# Tuning an antibody against a bacterial acyltransferase

The target is the non-repeat region domain-containing protein of a UDP-3-O-[3-hydroxymyristoyl] glucosamine N-acyltransferase from a Chitinophagaceae bacterium.

Target sequence: MKFDKPVPLTEIAALINAELIGNTTAMATGLNEIHKVEHGDLVFVDHPKYYDTCIRSAASFIIINKQTDFPEEKALLITPDPFEAYQTLVRHFRPFMPSMKMISETSSAGEGMPRANE

Starting antibody Fv: VH: QVQLKESGPGLVAPSQSLSITCTVSGFSLTSYNVNWIRQPPGKGLEWLGMIYRSGDTDYNSALKSRLSITKDNSKSQVFLKMNSLQTDDTARYYCARDLGEYGDGGISKYWGQGTLVTVSA VL: DIQMTQTTSSLSASLGDRVTISCRASHDVRFYLNWYQQKPDGTLKLLIYYSEVLDSGVPSRFSGSGSGTDYSLTISNLEQEDVATYFCQQTVTDTDTFGGGTKLEIK

Predicted complex (target, then binder):
């Protein structure tokens, strides 16, 4: 998923209540799952067995549940629930279009913006 | 060339302990995780656990109380120990290296041939 | 723990066919889904990881797809060497689990 414009990491960290460390003045250009990431993307990881994979990937910024070592040009967004945080960002940046209906996610969540599938 | 080879006891009596050694070559145990998987005759695969390059371990929650995985990095050996064997622990036991150097969490790319362990009275 | 179900335990097909093998998880595995091939001699091989990424050296007639709890392995243009048992595996949690396997035969 690409953003319409680059988004400051400080804005993203505020949306998901994450602690931001590293390259904190950077701008994200999108978000994706680990097997689809490209430079400028956020990725999420919530299990230590995948930390190195995500840190070493093309992704520039990592939503993660524990601080770990990372390259100085990257940033961590530390939050207790990276998957929930990732889904929050997907909903915030990809609102459901009123004229199109898809069975893409649970509507029972009751949030102001519908959830999108990834 | 990446290789893994399991060496085990063959036949074990019920209630005894199983010890299997996985000897590896072509990679360092300080760089890659190693998984243990078993397959009962004519049945599917069951993941037993893994040892990380750091020495940390994860175990199958159903077997955790009976399992211990350790290693000796300098000897290129990984050890599986399983206590309180029963006849349904009869299986071919495999060790396998993870996909990548940076720990891809149980994705087994290089497999040993496996060693058959029979648990019989 | 997450249960992995391959409802089809055995499948027969003809050379050149397109075959789809299904795998269902009891919980969302978030693309942490891998596929393995076990040849009749017992040799095991990684085919696909992260739901859809082909391992190096795997023929392009193999493909993986799916999301959430439902995943598939597709073999197009079936060849004799594809006679094997196919296992899915989730690696999303501390305990990895395999599906029960789907045995593929050529009729």
């Amino acid at each position: 998923m690409k953003f319409d414009k680059p988004v400051p990491l400080t804005e993203i960290a505020a949306l998901i209540n994450a602690e931001l460390i590293g390259n904190t003045t950077a701008m994200a250009t999108g978000l994706n799952e680990i097997h689809k990431v490209e430079h400028g993307d956020l990725v999420f990881v919530d299990h230590p067995k995948y930390y190195d994979t995500c840190i070493r990937s093309a992704a520039s910024f990592i939503i993660i549940n524990k601080q770990t070592d990372f390259p100085e040009e990257k940033a961590l967004l530390i939050t207790p629930d990276p998957f929930e945080a990732y889904q929050t960002l997907v909903r915030h940046f990809r609102p459901f279009m009123p004229s199109m209906k898809m069975i893409s996610e649970t509507s029972s969540a009751g949030e102001g913006m519908p959830r999108a599938n990834e | 060339q990446v290789q893994l080879k399991e060496s085990g006891p063959g036949l074990v009596a019920p209630s005894q302990s199983l010890s299997i050694t996985c000897t590896v070559s072509g990679f360092s145990l300080t760089s890659y995780n190693v998984n243990w998987i078993r397959q009962p005759p004519g049945k599917g695969l069951e993941w037993l656990g893994m040892i990380y390059r750091s020495g940390d371990t994860d175990y199958n929650s159903a077997l955790k109380s009976r399992l211990s995985i350790t290693k000796d990095n300098s000897k290129s050996q990984v050890f599986l120990k399983m206590n309180s064997l029963q006849t349904d622990d009869t299986a071919r036991y495999y060790c396998a290296r993870d996909l990548g150097e940076y720990g891809d969490g149980g994705i087994s790319k290089y497999w040993g041939q496996g060693t058959l362990v029979t648990v019989s009275a | 723990d997450i249960q992995m179900t391959q409802t089809t335990s055995s499948l027969s097909a003809s050379l050149g066919d397109r075959v789809t093998i299904s795998c269902r998880a009891s919980h969302d595995v978030r693309f942490y889904l891998n596929w393995y091939q076990q040849k009749p001699d017992g040799t095991l091989k990684l085919l696909i990881y992260y739901s859809e990424v082909l391992d190096s050296g795997v023929p392009s007639r193999f493909s993986g797809s799916g999301s959430g709890t439902d995943y598939s392995l597709t073999i197009s243009n079936l060849e004799q060497e594809d006679v094997a048992t196919y296992f899915c595996q989730q690696t999303v949690t501390d305990t990895d689990t395999f599906g029960g396997g789907t045995k593929l035969e050529i009729k």

The target site spans loop residues E33–K36 and D46–Y50, strand residues F44 and V45, and helical D52, T53, R56 and F83. Numbering is sequential along each chain. All structures and binding effects here are computed, not measured.

## The light-chain loops

Problem: Heavy D58 grazes target H47, light Y32 packs against target Y50, and light D94 hydrogen-bonds to target H47. True or false: heavy D58G with light Y32T and D94E would cost the starting design some binding.

Solution: True, predicted binding falls sharply, and no reliable pose emerges. Losing the aromatic ring may matter, but all three mutations are suspects.

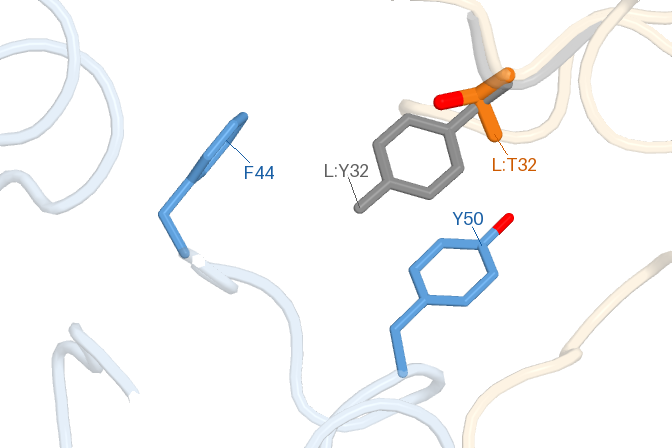
Light Y32T laid onto the earlier pose near target F44 and Y50, with the old side chain gray, the new one orange and target residues blue. Each close-up shows one of several predicted models, with close polar atoms joined by dashes; a bond that most other predictions lack is treated as absent in the text.

Problem: Light D28 brushes target F83, and light T93 makes a backbone hydrogen bond with target K49. What are light D28E and T93N likely to do to binding?

Solution: Likely enhance it, making this variant the current lead. Light N93 keeps the bond, while light E28 now packs against target F83, perhaps thanks to its extra methylene.

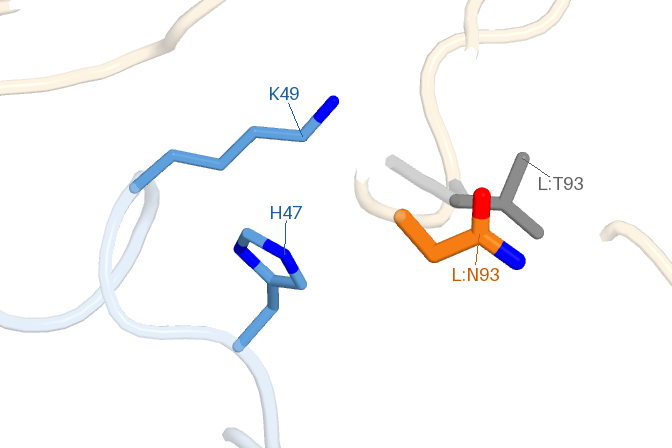
Light T93N beside target H47 and K49.

Problem: Heavy K109 has no stable contact, light F31 rests on target E33, I34, H35 and F44, and light V92 skims target H47, K49 and Y50. In what direction, if any, would heavy K109A with light F31I and V92G move binding?

Solution: Upward in the model, so all three carry forward. Light I31 keeps only target E33, but light R30 reaches target F44. Heavy G103 gains a backbone bond to target T53 as heavy Y102 leaves target D52. Smaller side chains may let the loops settle.

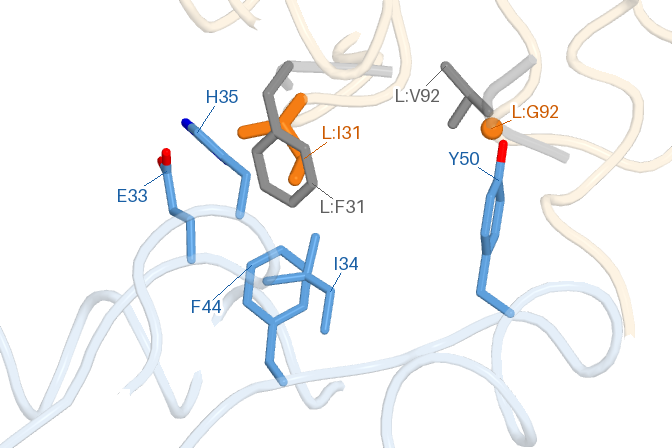
Light F31I and V92G with target E33, I34, H35, F44 and Y50.

Problem: Light E28, Y32 and V53 pack against target F83, Y50 and H35, respectively. If the current lead acquires light E28D, Y32F and V53S, which way does binding move?

Solution: Downward, most likely. Light F32 still meets target Y50, and heavy Y102 regains target D52. However, light D28 loses its contact and light S53 only grazes target H35, suggesting that thinner packing is costly.

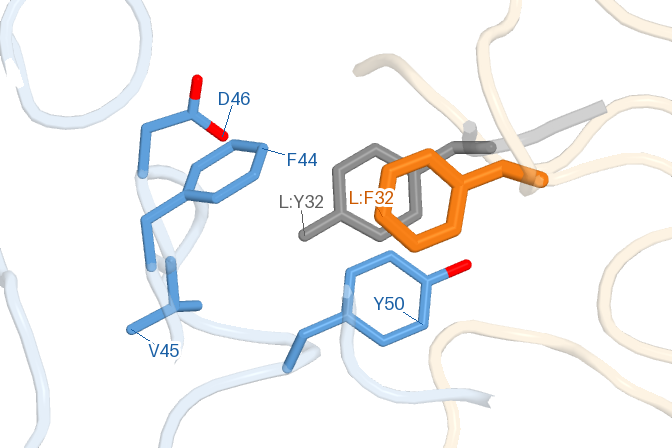
Light Y32F near target F44, V45, D46 and Y50.

## Both chains around target K49 and Y50

Problem: Heavy Y52 lies against target K49, while heavy D98 and G106 have no stable contacts. True or false: heavy Y52W, D98Q and G106S would cost some binding.

Solution: False; predicted binding improves, and this variant becomes the current lead. Heavy W52 offers target K49 a broader ring, heavy S106 hydrogen-bonds to that lysine, and heavy G105 pairs with it backbone to backbone. The backbone bond to target T53 passes from heavy G103 to D104. A better enclosed lysine plausibly explains the gain.

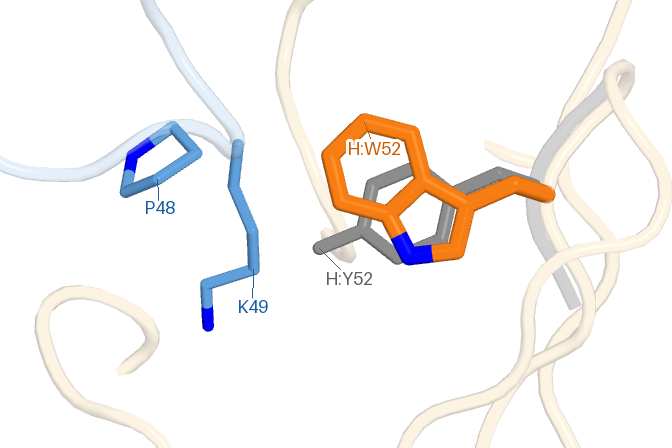
Heavy Y52W beside target P48 and K49.

Problem: Heavy S54 has no lasting contact, while light E28 and Y32 rest on target F83 and Y50. What are heavy S54D and light E28D and Y32F likely to do to binding?

Solution: Likely diminish it. Both light-chain contacts survive and heavy D54 gains none, so the contacts leave this unexplained.

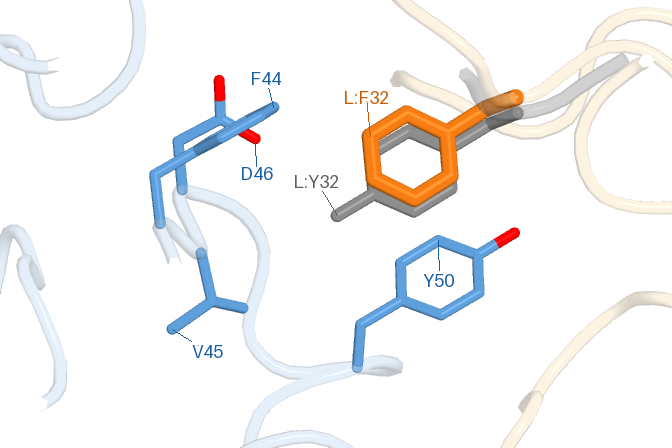
Light Y32F with target F44, V45, D46 and Y50.

Problem: Heavy S106 and the light N93 backbone hydrogen-bond to target K49, and light Y32 packs against target Y50. Where would heavy S106N with light Y32L and N93H move binding?

Solution: Downward, by prediction. The light-chain contacts persist and heavy G103 bonds to target T53 again, but heavy N106 loses the bond to target K49. Asparagine may be too long here.

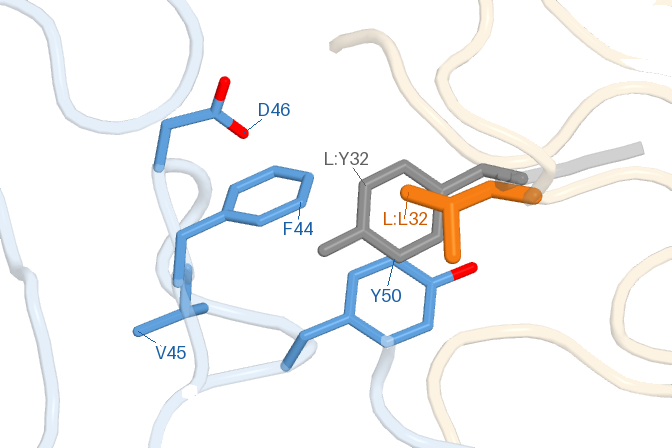
Light Y32L near target F44, V45, D46 and Y50.

Problem: Heavy G105 pairs with the target K49 backbone. Light R30 forms a salt bridge with target D46 and packs against target F44 and F83, while light Y32 meets target Y50. Given heavy G105P with light R30S and Y32N, which way does binding go?

Solution: Steeply downward, most likely, with no dependable pose. Proline has no backbone NH to donate, serine cannot form a salt bridge, and asparagine lacks a ring; any of these could contribute.

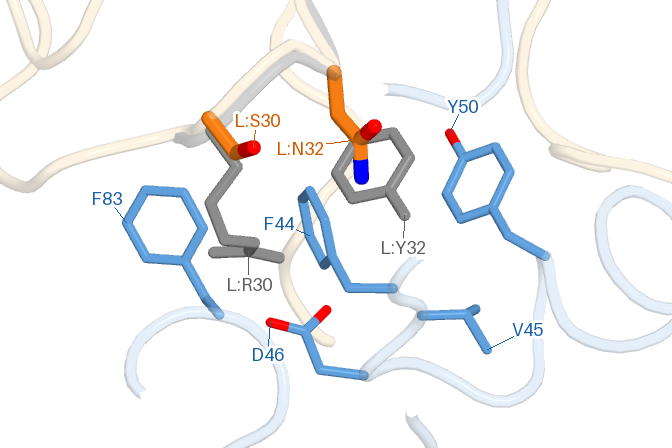
Light R30S and Y32N laid onto the earlier pose near target F44, V45, D46, Y50 and F83.

Problem: Heavy G105 and light R30 hold those same contacts. True or false: heavy G105F and light R30K would cost some binding.

Solution: True, the predicted loss is large. Light K30 keeps the salt bridge and both aromatic neighbors, while heavy F105 trades the backbone bond for packing on target K49. The loop may need glycine's compactness or flexibility.

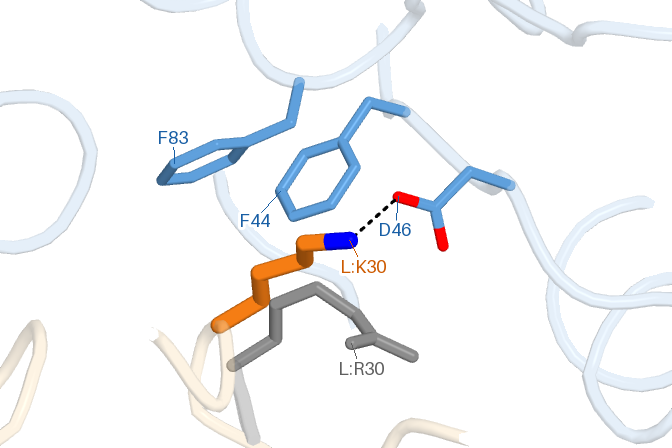
Light R30K with target F44, D46 and F83.

Problem: Heavy G105 and light N93 make backbone bonds with target K49, and light Y50 covers target I34, H35 and Y50. What are heavy G105F and light Y50T and N93S likely to do?

Solution: Likely diminish binding greatly. The pose changes: heavy F105 lands on target I34, Y50 and C54, light T50 just brushes target E33, and light S93 loses its bond. Adding one ring while removing another may unseat the antibody.

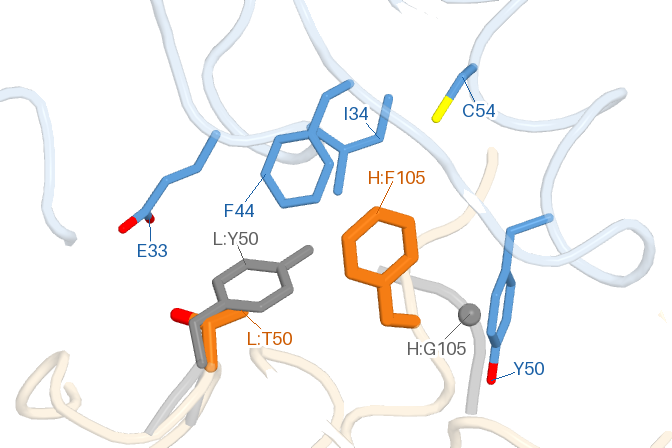
Heavy G105F and light Y50T, with the old binder laid onto the new pose, near target E33, I34, F44, Y50 and C54.

Problem: Heavy I107 grazes target Y50, light Y32 packs against it, and light N93 makes a backbone bond with target K49. In what direction would heavy I107L with light Y32S and N93L move binding?

Solution: Far downward in the model, which finds no convincing pose. As with threonine and asparagine, a small polar residue at light 32 may leave target Y50 poorly supported.

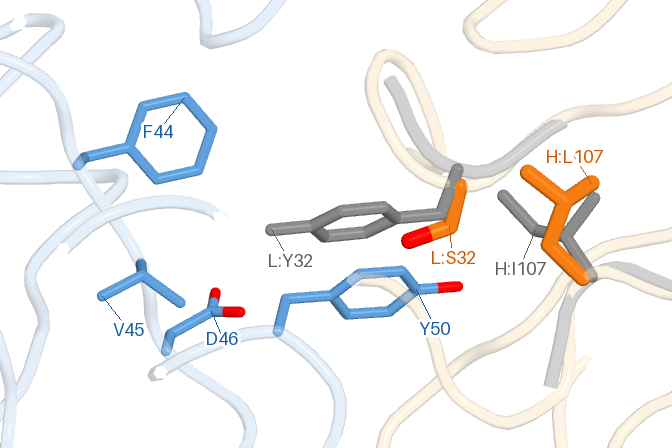
Light Y32S and heavy I107L laid onto the earlier pose near target F44, V45, D46 and Y50.

## Charged and polar contacts

Problem: Heavy R53 forms a salt bridge with target D52, and light E28 lies against target F83. If the current lead acquires heavy R53K and light E28A, which way does binding move?

Solution: Far downward, most likely. Both contacts fade. Lysine keeps the charge but may lack arginine's reach and geometry, and alanine is probably too short.

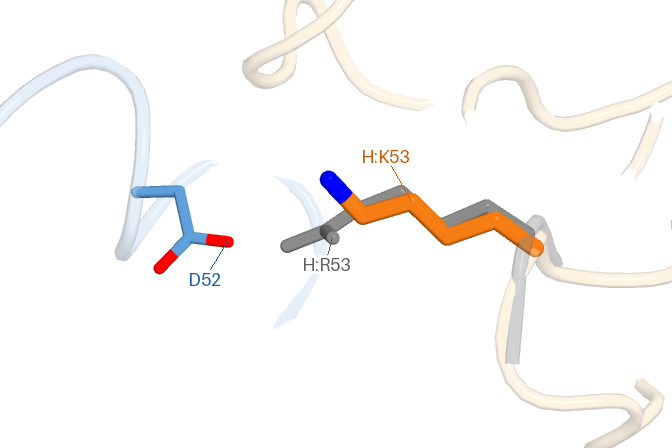
Heavy R53K beside target D52.

Problem: Light E28 packs against target F83, and light D96 forms a salt bridge with target K49. True or false: light E28T and D96N would cost some binding.

Solution: True, predicted binding drops heavily and the pose becomes uncertain. Neutralizing the lysine's partner is a plausible cause, though shortening light 28 may contribute.

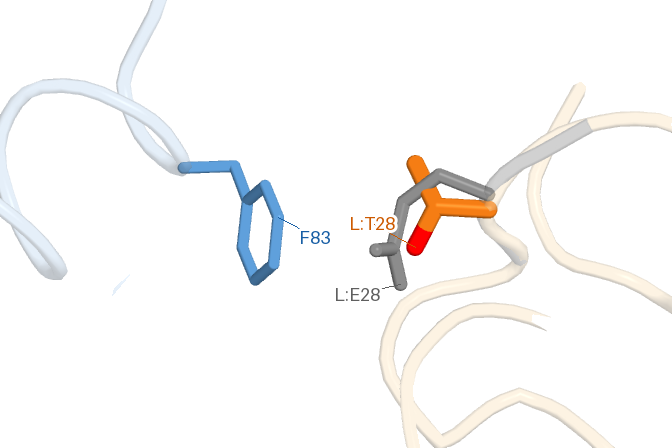
Light E28T laid onto the earlier pose beside target F83.

Problem: Heavy S106 hydrogen-bonds to target K49, and light Y32 rests on target Y50. What are heavy S106T and light Y32F likely to do to binding?

Solution: Likely diminish it substantially. Light F32 keeps its packing, but heavy T106 loses the hydrogen bond, perhaps hindered by its extra methyl. Bonds to target T53 rearrange, light I31 reaches target H35, and light R30 packs less against target D46.

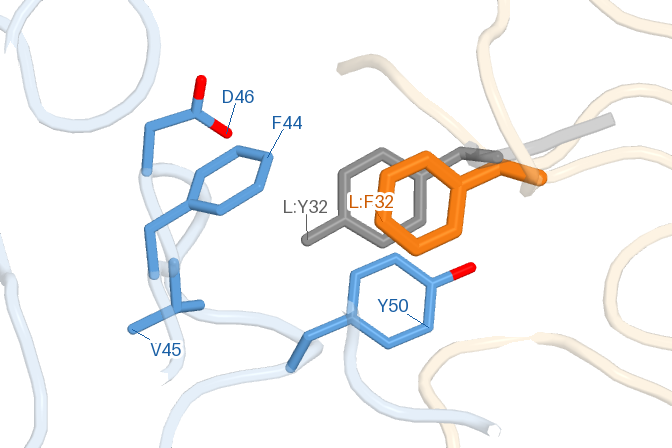
Light Y32F beside target F44, V45, D46 and Y50.

## What the target wants

The best design carries heavy Y52W, D98Q, G106S and K109A with light D28E, F31I, V92G and T93N. It is predicted to bind far better than the start, with a confidently modelled interface.

Final sequence: VH: QVQLKESGPGLVAPSQSLSITCTVSGFSLTSYNVNWIRQPPGKGLEWLGMIWRSGDTDYNSALKSRLSITKDNSKSQVFLKMNSLQTDDTARYYCARQLGEYGDGSISAYWGQGTLVTVSA VL: DIQMTQTTSSLSASLGDRVTISCRASHEVRIYLNWYQQKPDGTLKLLIYYSEVLDSGVPSRFSGSGSGTDYSLTISNLEQEDVATYFCQQTGNDTDTFGGGTKLEIK

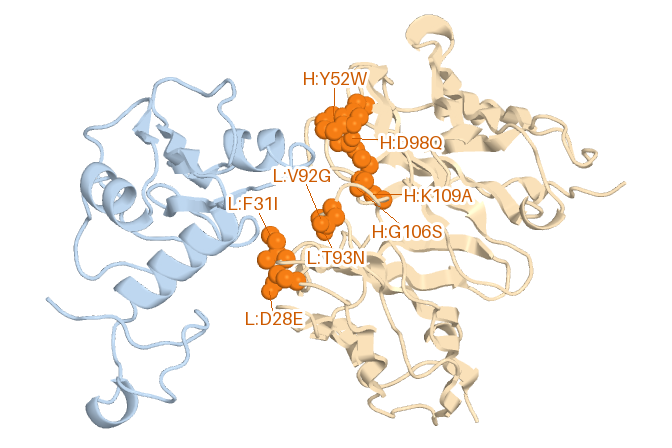
The final complex, target pale blue and binder pale orange, with mutated side chains as orange spheres.

The predictions favor surrounding target K49 with a broad ring at heavy 52, glycine at heavy 105, serine at heavy 106, an acid at light 96, and backbone bonds from light 91 and 93. They favor arginines at light 30 and heavy 53 facing target D46 and D52, and glutamate at light 28 reaching target F83. Tyrosines at light 32 and 50 support target Y50, while light E52 and V53 hold target H35.

The predictions argue against bulk or proline at heavy 105, enlarging heavy S106, shortening light E28 and replacing light Y32, even with phenylalanine. Since every variant combines mutations, these preferences remain inferences about each position.